Target, a phage tail assembly protein from Pseudomonadota: MTKPIKQIASVTLEAPVIRGEQTIEVVELRRPQAGELRGLSLSDLLNMEVTAVIKLLPRISTPALLEQEVAALEPQDLVSIAAEIAGFLLPKSALEAGFQTA

Starting minibinder: SEEHRRAMLLYSALFRFAADLISLLYKEKGILSEEDLEKVARKFEEIERRYRRKFLRYPPEEPREGLKEFVDALKEAIREVLEEARRRRQ

Backbone model:
């Protein structure tokens, strides 16, 4: 394997987050590290449970989203975000066998 | 093949996520009716059949490309039903 594992993904929000004068249109997502998973149910994340994804998102987003902002995201934007998180978390051996060598 | 298996695992997880998200919106926000839930379920079933048939016959060389199309279909279904529900309640 010669390609590095993807570490960052970007999601363009259909409904930007408004934070005072700031407008957040693009959210960068990091591949979660062990510290960012602390206190979360890994089982819930591997099953892509909605509440677990909502709790993870503030920890791995840039700009860092507040929980209230995450809870107010349009559902279709959450699906986009979940797709990127699923790519980071599920299932690494199958992803590496097919994704990395393709 | 392993590529096909990977794609199917990702699709299943995202399909479940979208379904659970809609259920949560119904239970917690009161925007969606039971009729809206049924409409979303029908749209999701059509999407699942379309992409299952497509990928069983013509697996994508790049699973991410097929995933984007599938994700976009899920998002469109959610958007349509949600917009209709919001119009009815306004």
């Amino acid at each position: 394997m010669t390609k590095p594992i993807k570490q960052i993904a970007s999601v363009t929000l259909e409904a930007p987050v408004i934070r005072g004068e700031q407008t957040i249109e693009v959210v960068e997502l990091r591949r979660p590290q062990a510290g960012e998973l602390r206190g979360l149910s890994l089982s819930d994340l591997l099953n892509m449970e909605v509440t677990a994804v909502i709790k993870l998102l503030p920890r791995i987003s840039t700009p860092a989203l507040l929980e209230q902002e995450v809870a107010a995201l349009e559902p279709q934007d959450l699906v986009s975000i979940a797709a990127e998180i699923a790519g980071f978390l599920l299932p690494k051996s199958a992803l590496e066998a097919g994704f990395q060598t393709a | 093949s392993e590529e096909h298996r990977r794609a199917m695992l990702l699709y299943s997880a995202l399909f479940r996520f979208a379904a659970d998200l809609i259920s949560l919106l119904y239970k917690e926000k009161g925007i969606l009716s039971e009729e809206d839930l049924e409409k979303v379920a029908r749209k999701f079933e059509e999407i699942e059949r379309r992409y299952r048939r497509k990928f069983l016959r013509y697996p994508p060389e790049e699973p991410r490309e097929g995933l984007k199309e599938f994700v976009d279909a899920l998002k469109e279904a959610i958007r349509e039903v949600l917009e209709e529900a919001r119009r009815r309640r306004q």

All structures and binding outcomes here are computed predictions, not measurements.

## Mutant 1

Each mutant is compared with its parent, the best design so far, initially the starting binder. Binder L9 and E61 make no steady target contact. In which direction do L9R and E61V push binding?

Prediction: Nowhere much, so the parent stays. Neither new side chain engages the target, which probably explains the tolerance.

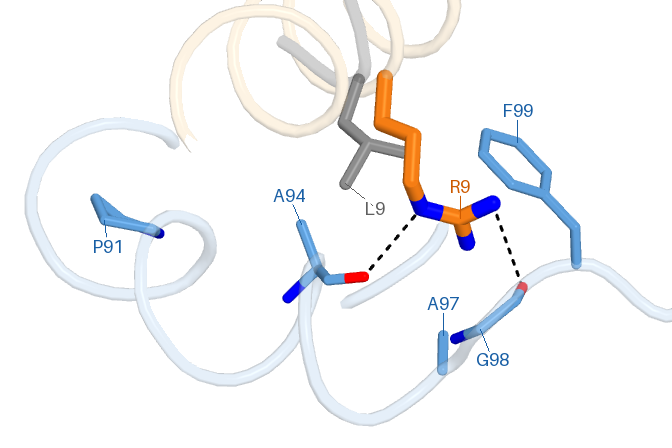
L9R, with the old side chain gray, the new one orange, and target residues including P91, A94 and F99 blue. The close-ups each come from a single predicted structure, whose polar contacts are dashed; the description keeps to bonds found in a majority of the models.

## Mutant 2

Binder R6 rests on target L95, and binder L21 on target V50, P75 and L78. What consequence do R6Q and L21F have?

Prediction: Binding becomes much weaker. Q6 only grazes target L90, P91 and K92. F21 keeps leucine's partners, but binder F17 loses target V79. The larger ring may disturb nearby packing, though R6Q could also contribute.

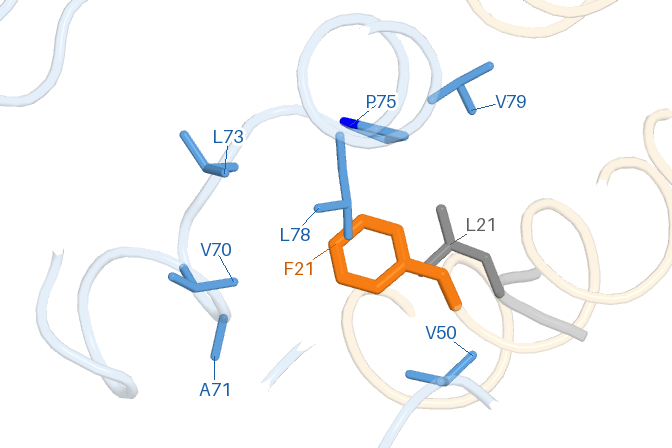
L21F with target V50, P75, L78 and V79.

## Mutant 3

Binder R6 touches target L95, and binder L14 covers target A82, A83 and A86. Binder K75 salt-bridges target E14, hydrogen-bonds to S80 and lies against Q76 and V79. Could R6S, L14Y and K75V cost some grip?

Prediction: Yes, a great deal. No reliable bound arrangement emerges. Tyrosine may crowd the alanine patch, and valine cannot make lysine's polar bonds.

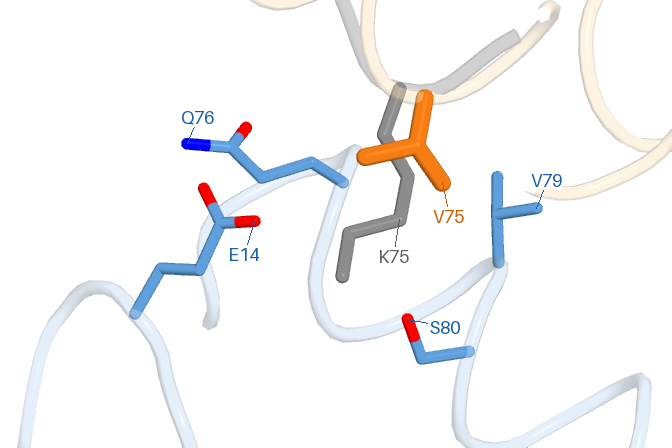
K75V with target E14, Q76, V79 and S80.

## Mutant 4

Binder E3 has no steady partner, while L21 sits among target V50, P75 and L78. Which way do E3Q and L21Y move binding?

Prediction: Sharply downward. Q3 stays free, while Y21 keeps leucine's partners and adds a hydrogen bond to the backbone of target L73. These contacts don't explain the loss, though a ring may again be too bulky here.

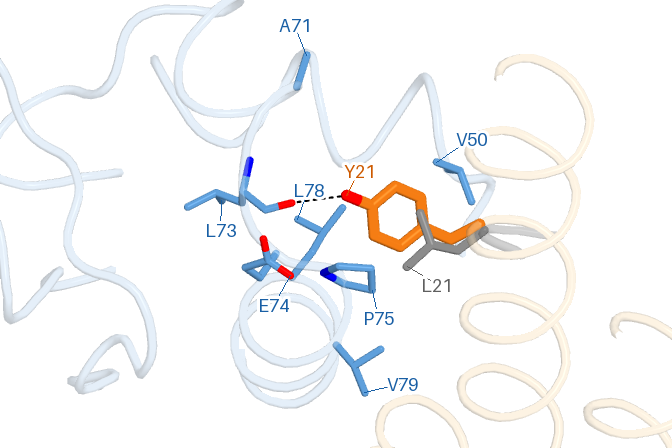
L21Y with target V50, L73, P75 and L78.

## Mutant 5

Binder D20 lies near the like-charged target E49, while binder K75 and R86 pair with target E14 and E74, respectively. What do D20F, K75Q and R86E do to binding?

Prediction: It becomes far weaker, and the binder's placement is uncertain. Giving up the salt bridges plausibly outweighs any relief from repulsion.

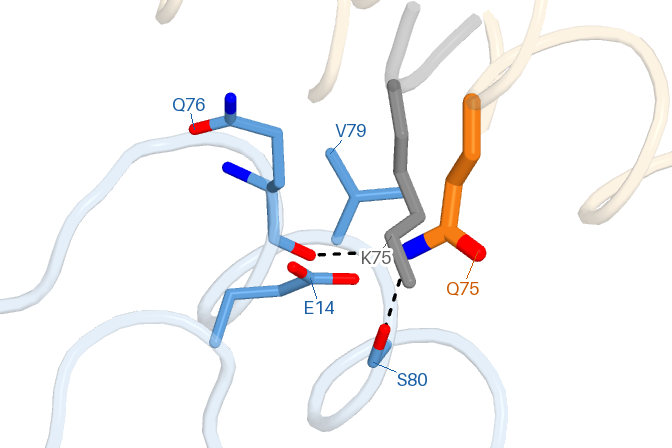
K75Q with target E14, Q76, V79 and S80.

## Mutant 6

In a binder loop, R64 pairs with target E84, close to the positive target K6. Binder R86 pairs with target E74. Could R64K and R86E loosen the grip?

Prediction: Yes, severely. The binder shifts, and neither new residue holds a steady contact. Glutamate probably repels target E74, and lysine may lack the reach of arginine.

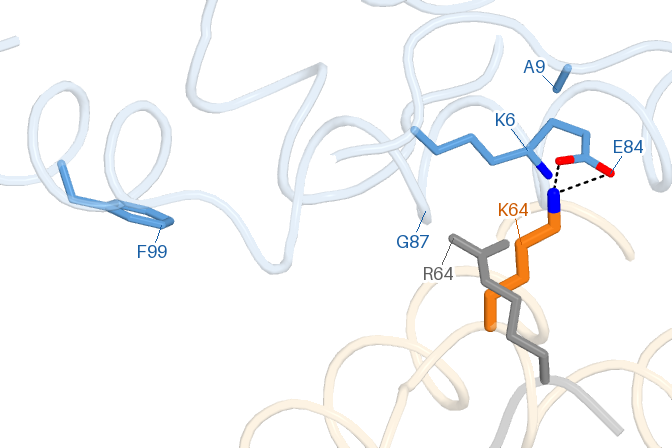
R64K with target K6, E84 and G87.

## Mutant 7

On the binder's first helix, L9 has no steady partner and L25 touches target P75. Where do L9F and L25M take binding?

Prediction: It stays about level, and neither mutation is kept. F9 reaches target L90, M25 retains target P75, and binder I78 also settles on that proline. Extra nonpolar contact brings no clear benefit here.

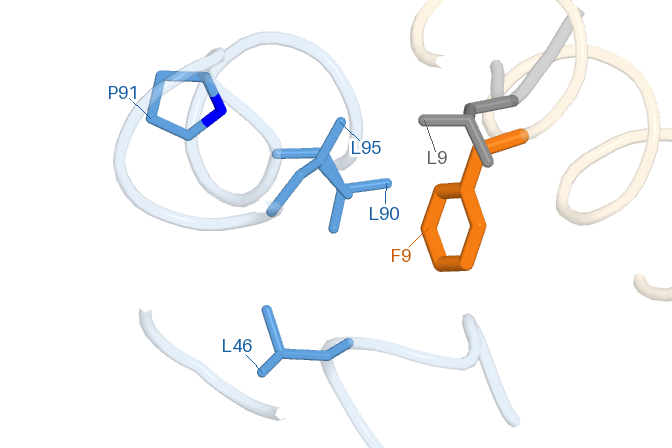
L9F with target L46, L90, P91 and L95.

## Mutant 8

Binder L21 and L82 both press against target P75, which binder I78 brushes. What consequence do L21I, I78K and L82K have?

Prediction: Binding weakens greatly, with no dependable bound structure. Lysines are probably costly to bury around a nonpolar proline, and isoleucine's different branching may also fit poorly.

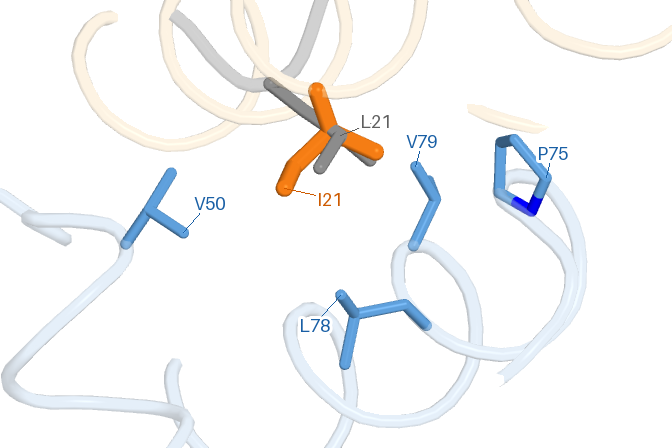
L21I with target V50, P75, L78 and V79.

## Mutant 9

Neither E2 nor L9 of the binder steadily touches the target. Could E2D and L9A cost any grip?

Prediction: No, it stays much as before, and the parent is retained. D2 and A9 remain unengaged. Position 9 has now accepted charged, aromatic and small side chains, suggesting it contributes little in this parent.

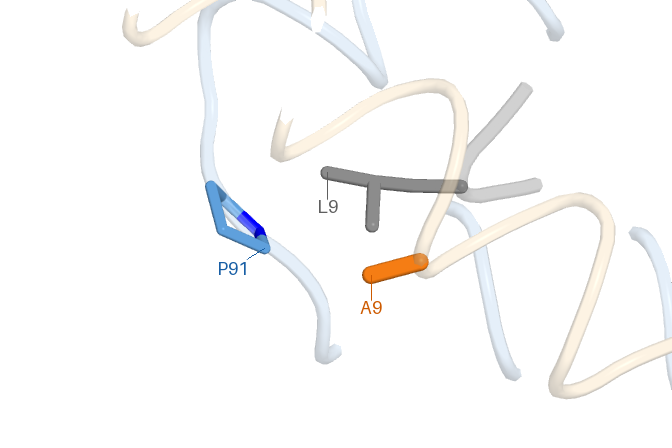
L9A with target P91.

## Mutant 10

Binder E3 is free, L21 meets target V50, P75 and L78, and binder R79 salt-bridges target E14. In which direction do E3M, L21Y and R79E push binding?

Prediction: Far downward, leaving no trustworthy placement. Reversing the charge facing target E14 may compound the suspected crowding at binder position 21.

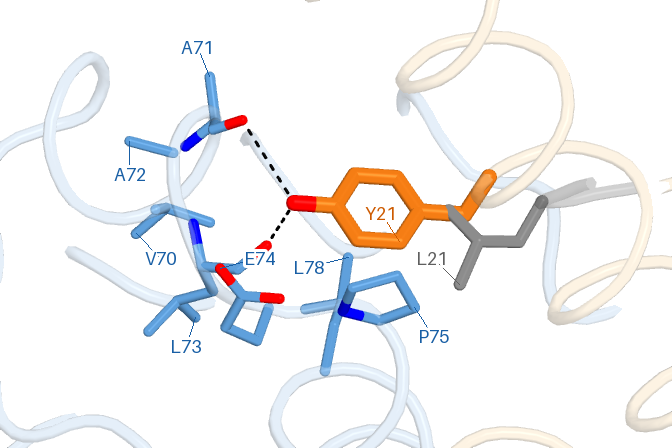
L21Y with target L73, E74, P75 and L78.

## Mutant 11

Binder E2 lacks a steady partner, and I78, on the third helix, only skims target P75, Q76 and V79. How do E2R and I78Q affect binding?

Prediction: It becomes much weaker. R2 stays free and Q78 skims the same residues, but binder K75 loses its salt bridge to target E14. Isoleucine may support the neighbouring interface despite making little contact itself.

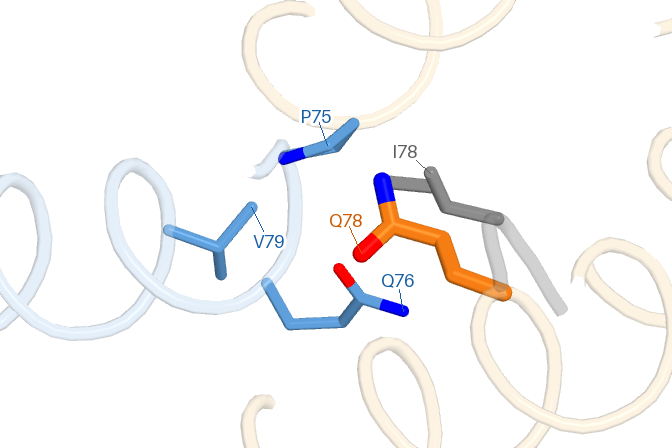
I78Q with target P75, Q76 and V79.

## Mutant 12

Binder E2 is unengaged, R6 touches target L95, and binder K75 bonds to target E14 and S80. Could E2I, R6L and K75R weaken the hold?

Prediction: Yes, it loosens. I2 reaches target K92, L6 meets target P91 and K92, and R75 preserves lysine's bonds. The contacts offer no clear explanation.

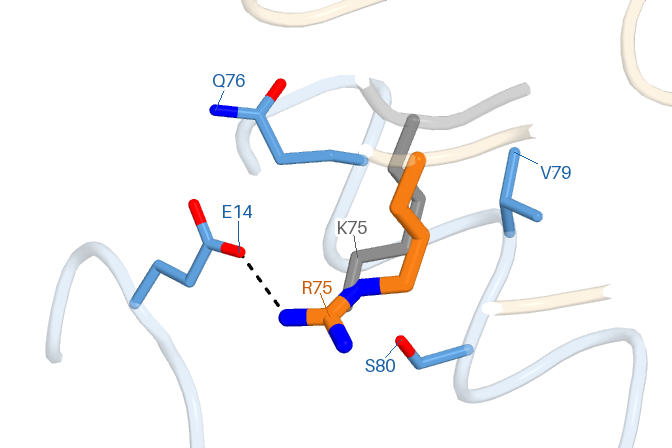
K75R with target E14, Q76, V79 and S80.

## Mutant 13

Binder R16 hydrogen-bonds to the backbone of target N47, binder V71 rests on target A83, and binder R86 pairs with target E74. Which way do R16N, V71Y and R86S send binding?

Prediction: Steeply downward, with no settled arrangement. The shorter polar residues probably fall short of their partners, while tyrosine may overfill valine's space.

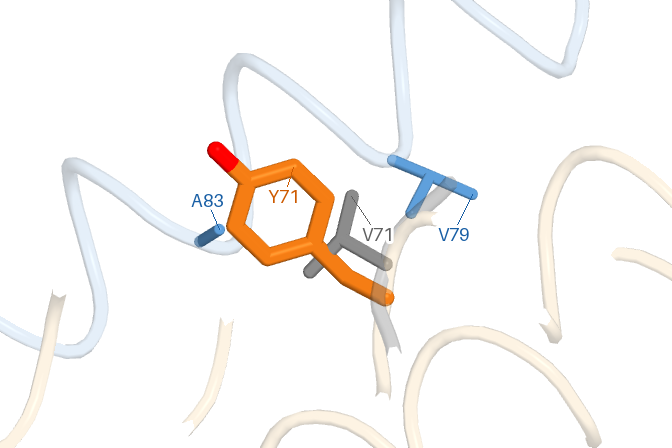
V71Y with target V79 and A83.

## Mutant 14

On the binder's first helix, L10 touches target A86; on its third, R79 pairs with target E14. What consequence do L10Y and R79K have?

Prediction: Binding becomes stronger, and this mutant becomes the parent. Y10 keeps target A86 and hydrogen-bonds to the backbone of target A83. K79 retains the salt bridge and lies against target E14 and Q76, while binder R64 gains a hydrogen bond to the backbone of target E84. Both mutations add contacts while preserving old ones, so either could be responsible.

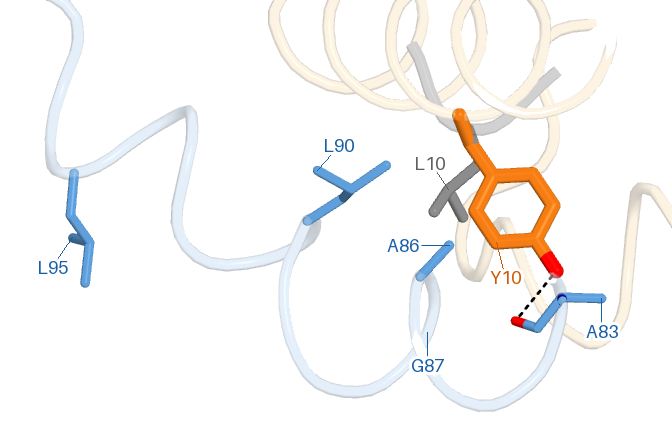
L10Y with target A83, A86, G87 and L90.

## Mutant 15

Binder F15 and L24 lack steady partners, while R64 now bonds to target E84 and leans on target K6, G87 and F88. Could F15A, L24Y and R64P cost some grip?

Prediction: Yes, the grip loosens. A15 stays free, Y24 grazes target V50, I54 and A71, and P64 scarcely reaches target K6 and E84. Binder Y10 and R16 lose their hydrogen bonds, and binder A13 leaves target M48. Proline cannot form the salt bridge, and the mutations may also unsettle the first helix.

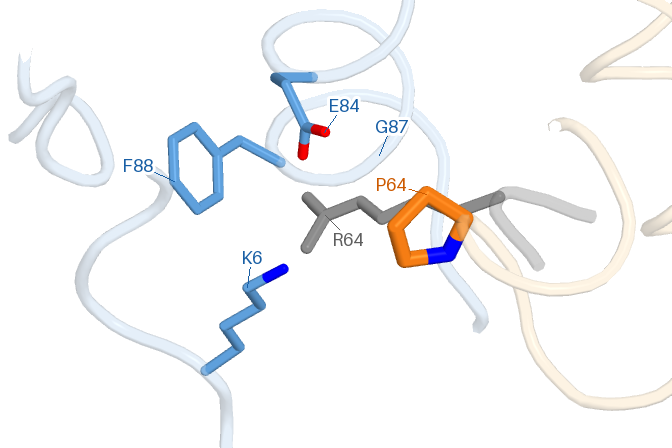
R64P with target K6, E84, G87 and F88.

## Mutant 16

Binder R6 now just brushes target P91, binder A13 touches target M48, and binder F55 has no steady target contact. In which direction do R6L, A13S and F55L push binding?

Prediction: Upward, and all three carry forward. L6 settles against target L90 and P91, S13 keeps target M48, and L55 stays off the interface. Binder L9 and Y10 also reach target L90, and Y10 meets target G87, which binder R64 leaves. The hydrogen bonds from Y10 and R64 to the target backbone disappear.

Nonpolar packing around target L90 may outweigh those losses. Still, R6L also appeared in mutant 12, which fared worse, so it cannot take sole credit.

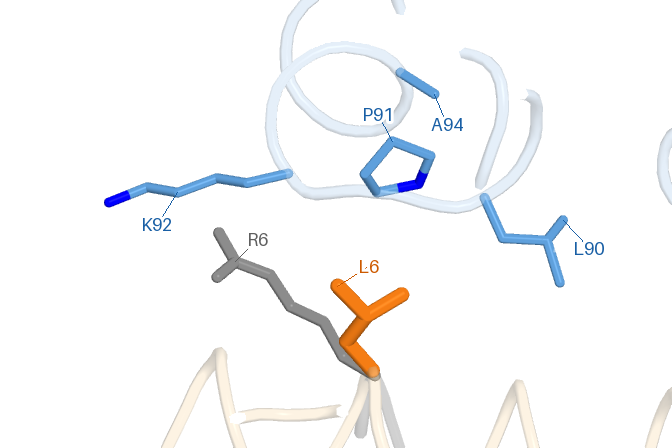
R6L with target L90, P91, K92 and A94.

## Mutant 17

Binder L24 grazes target V50, binder R52 is unengaged, and binder K75 bonds to target E14 and S80. What do L24Y, R52A and K75R mean for binding?

Prediction: It becomes far weaker. Y24 and A52 make no steady contact. R75 keeps lysine's bonds and adds one to the backbone of target Q76, but the binder shifts and its I78 leaves target P75. Accommodating arginine or tyrosine may cost packing elsewhere.

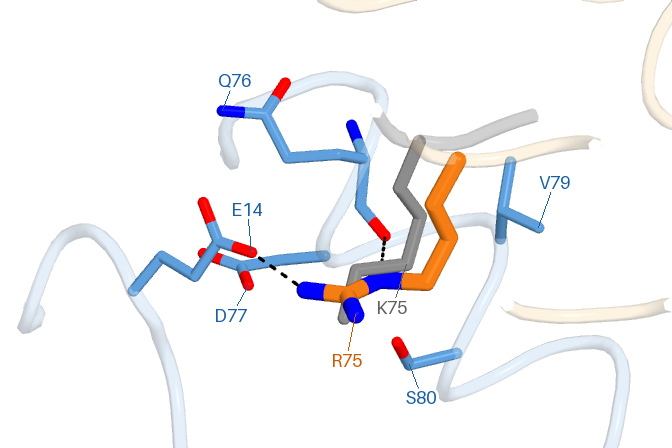
K75R with target E14, Q76, D77, V79 and S80.

## Mutant 18

Binder V71 touches target A83, and one helical turn along, binder K75 engages target E14, Q76, V79 and S80. Could V71I and K75R loosen the grip?

Prediction: Yes, greatly. Both keep their partners, though binder E62 loses a salt bridge to target K3. The local contacts don't explain so large a drop, but this face may have little room for bigger side chains. Every mutant with K75R fares worse, although none tests it alone.

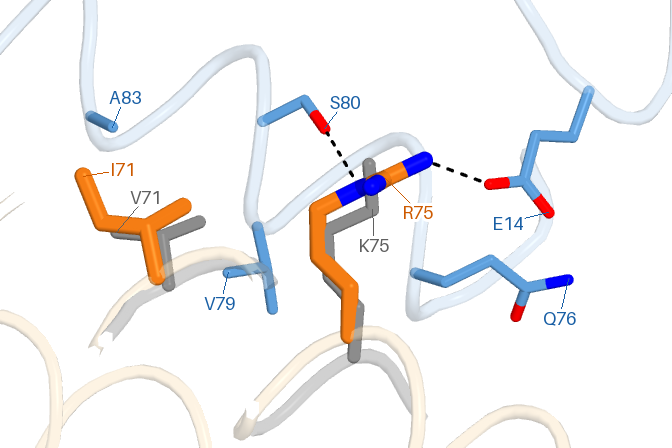
K75R and V71I with target E14, Q76, V79, S80 and A83.

## What the target wants

The best design is mutant 16, which carries R6L, L10Y, A13S, F55L and R79K. It is predicted to bind far better than the start, with a confidently modelled interface.

Final sequence: SEEHRLAMLYYSSLFRFAADLISLLYKEKGILSEEDLEKVARKFEEIERRYRRKLLRYPPEEPREGLKEFVDALKEAIKEVLEEARRRRQ

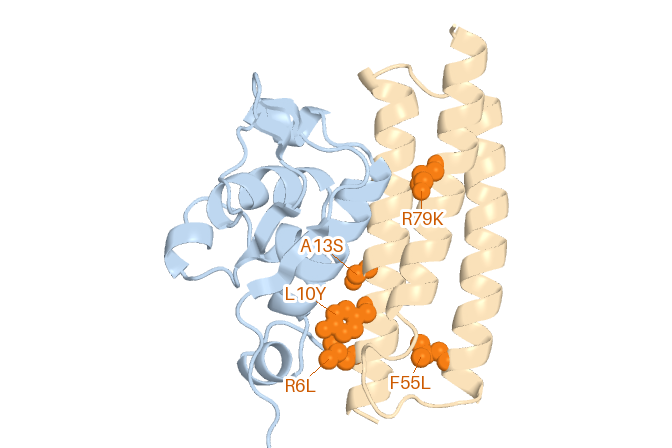
The final complex, with the target pale blue, the binder pale orange and side chains that differ from the start as orange spheres.

The predictions favor a closely fitted nonpolar centre. Binder L14 and V71 cover the area around target A83, binder F17 and L21 meet target V50 and L78, and binder L25, I78 and L82 surround target P75. Binder L6 and Y10 extend this surface over target L90, though each arrived alongside other mutations.

Around that centre, they favor positive side chains facing the target's glutamates: binder K75 and K79 at target E14, binder R64 at target E84, and binder R86 at target E74. Binder R16 supplies a hydrogen bond to the backbone of target N47, while binder position 9 appears tolerant.

Because the mutations came in groups, the cautions are inferences. The predictions disfavor aromatic rings at binder positions 14, 21 and 24, anything tried that is larger than valine at 71, polar residues at 78 and 82, and removal of the salt-bridging charges. Even swaps that keep the charge deserve care, since the favored designs retain arginine at 64 and lysine at 75.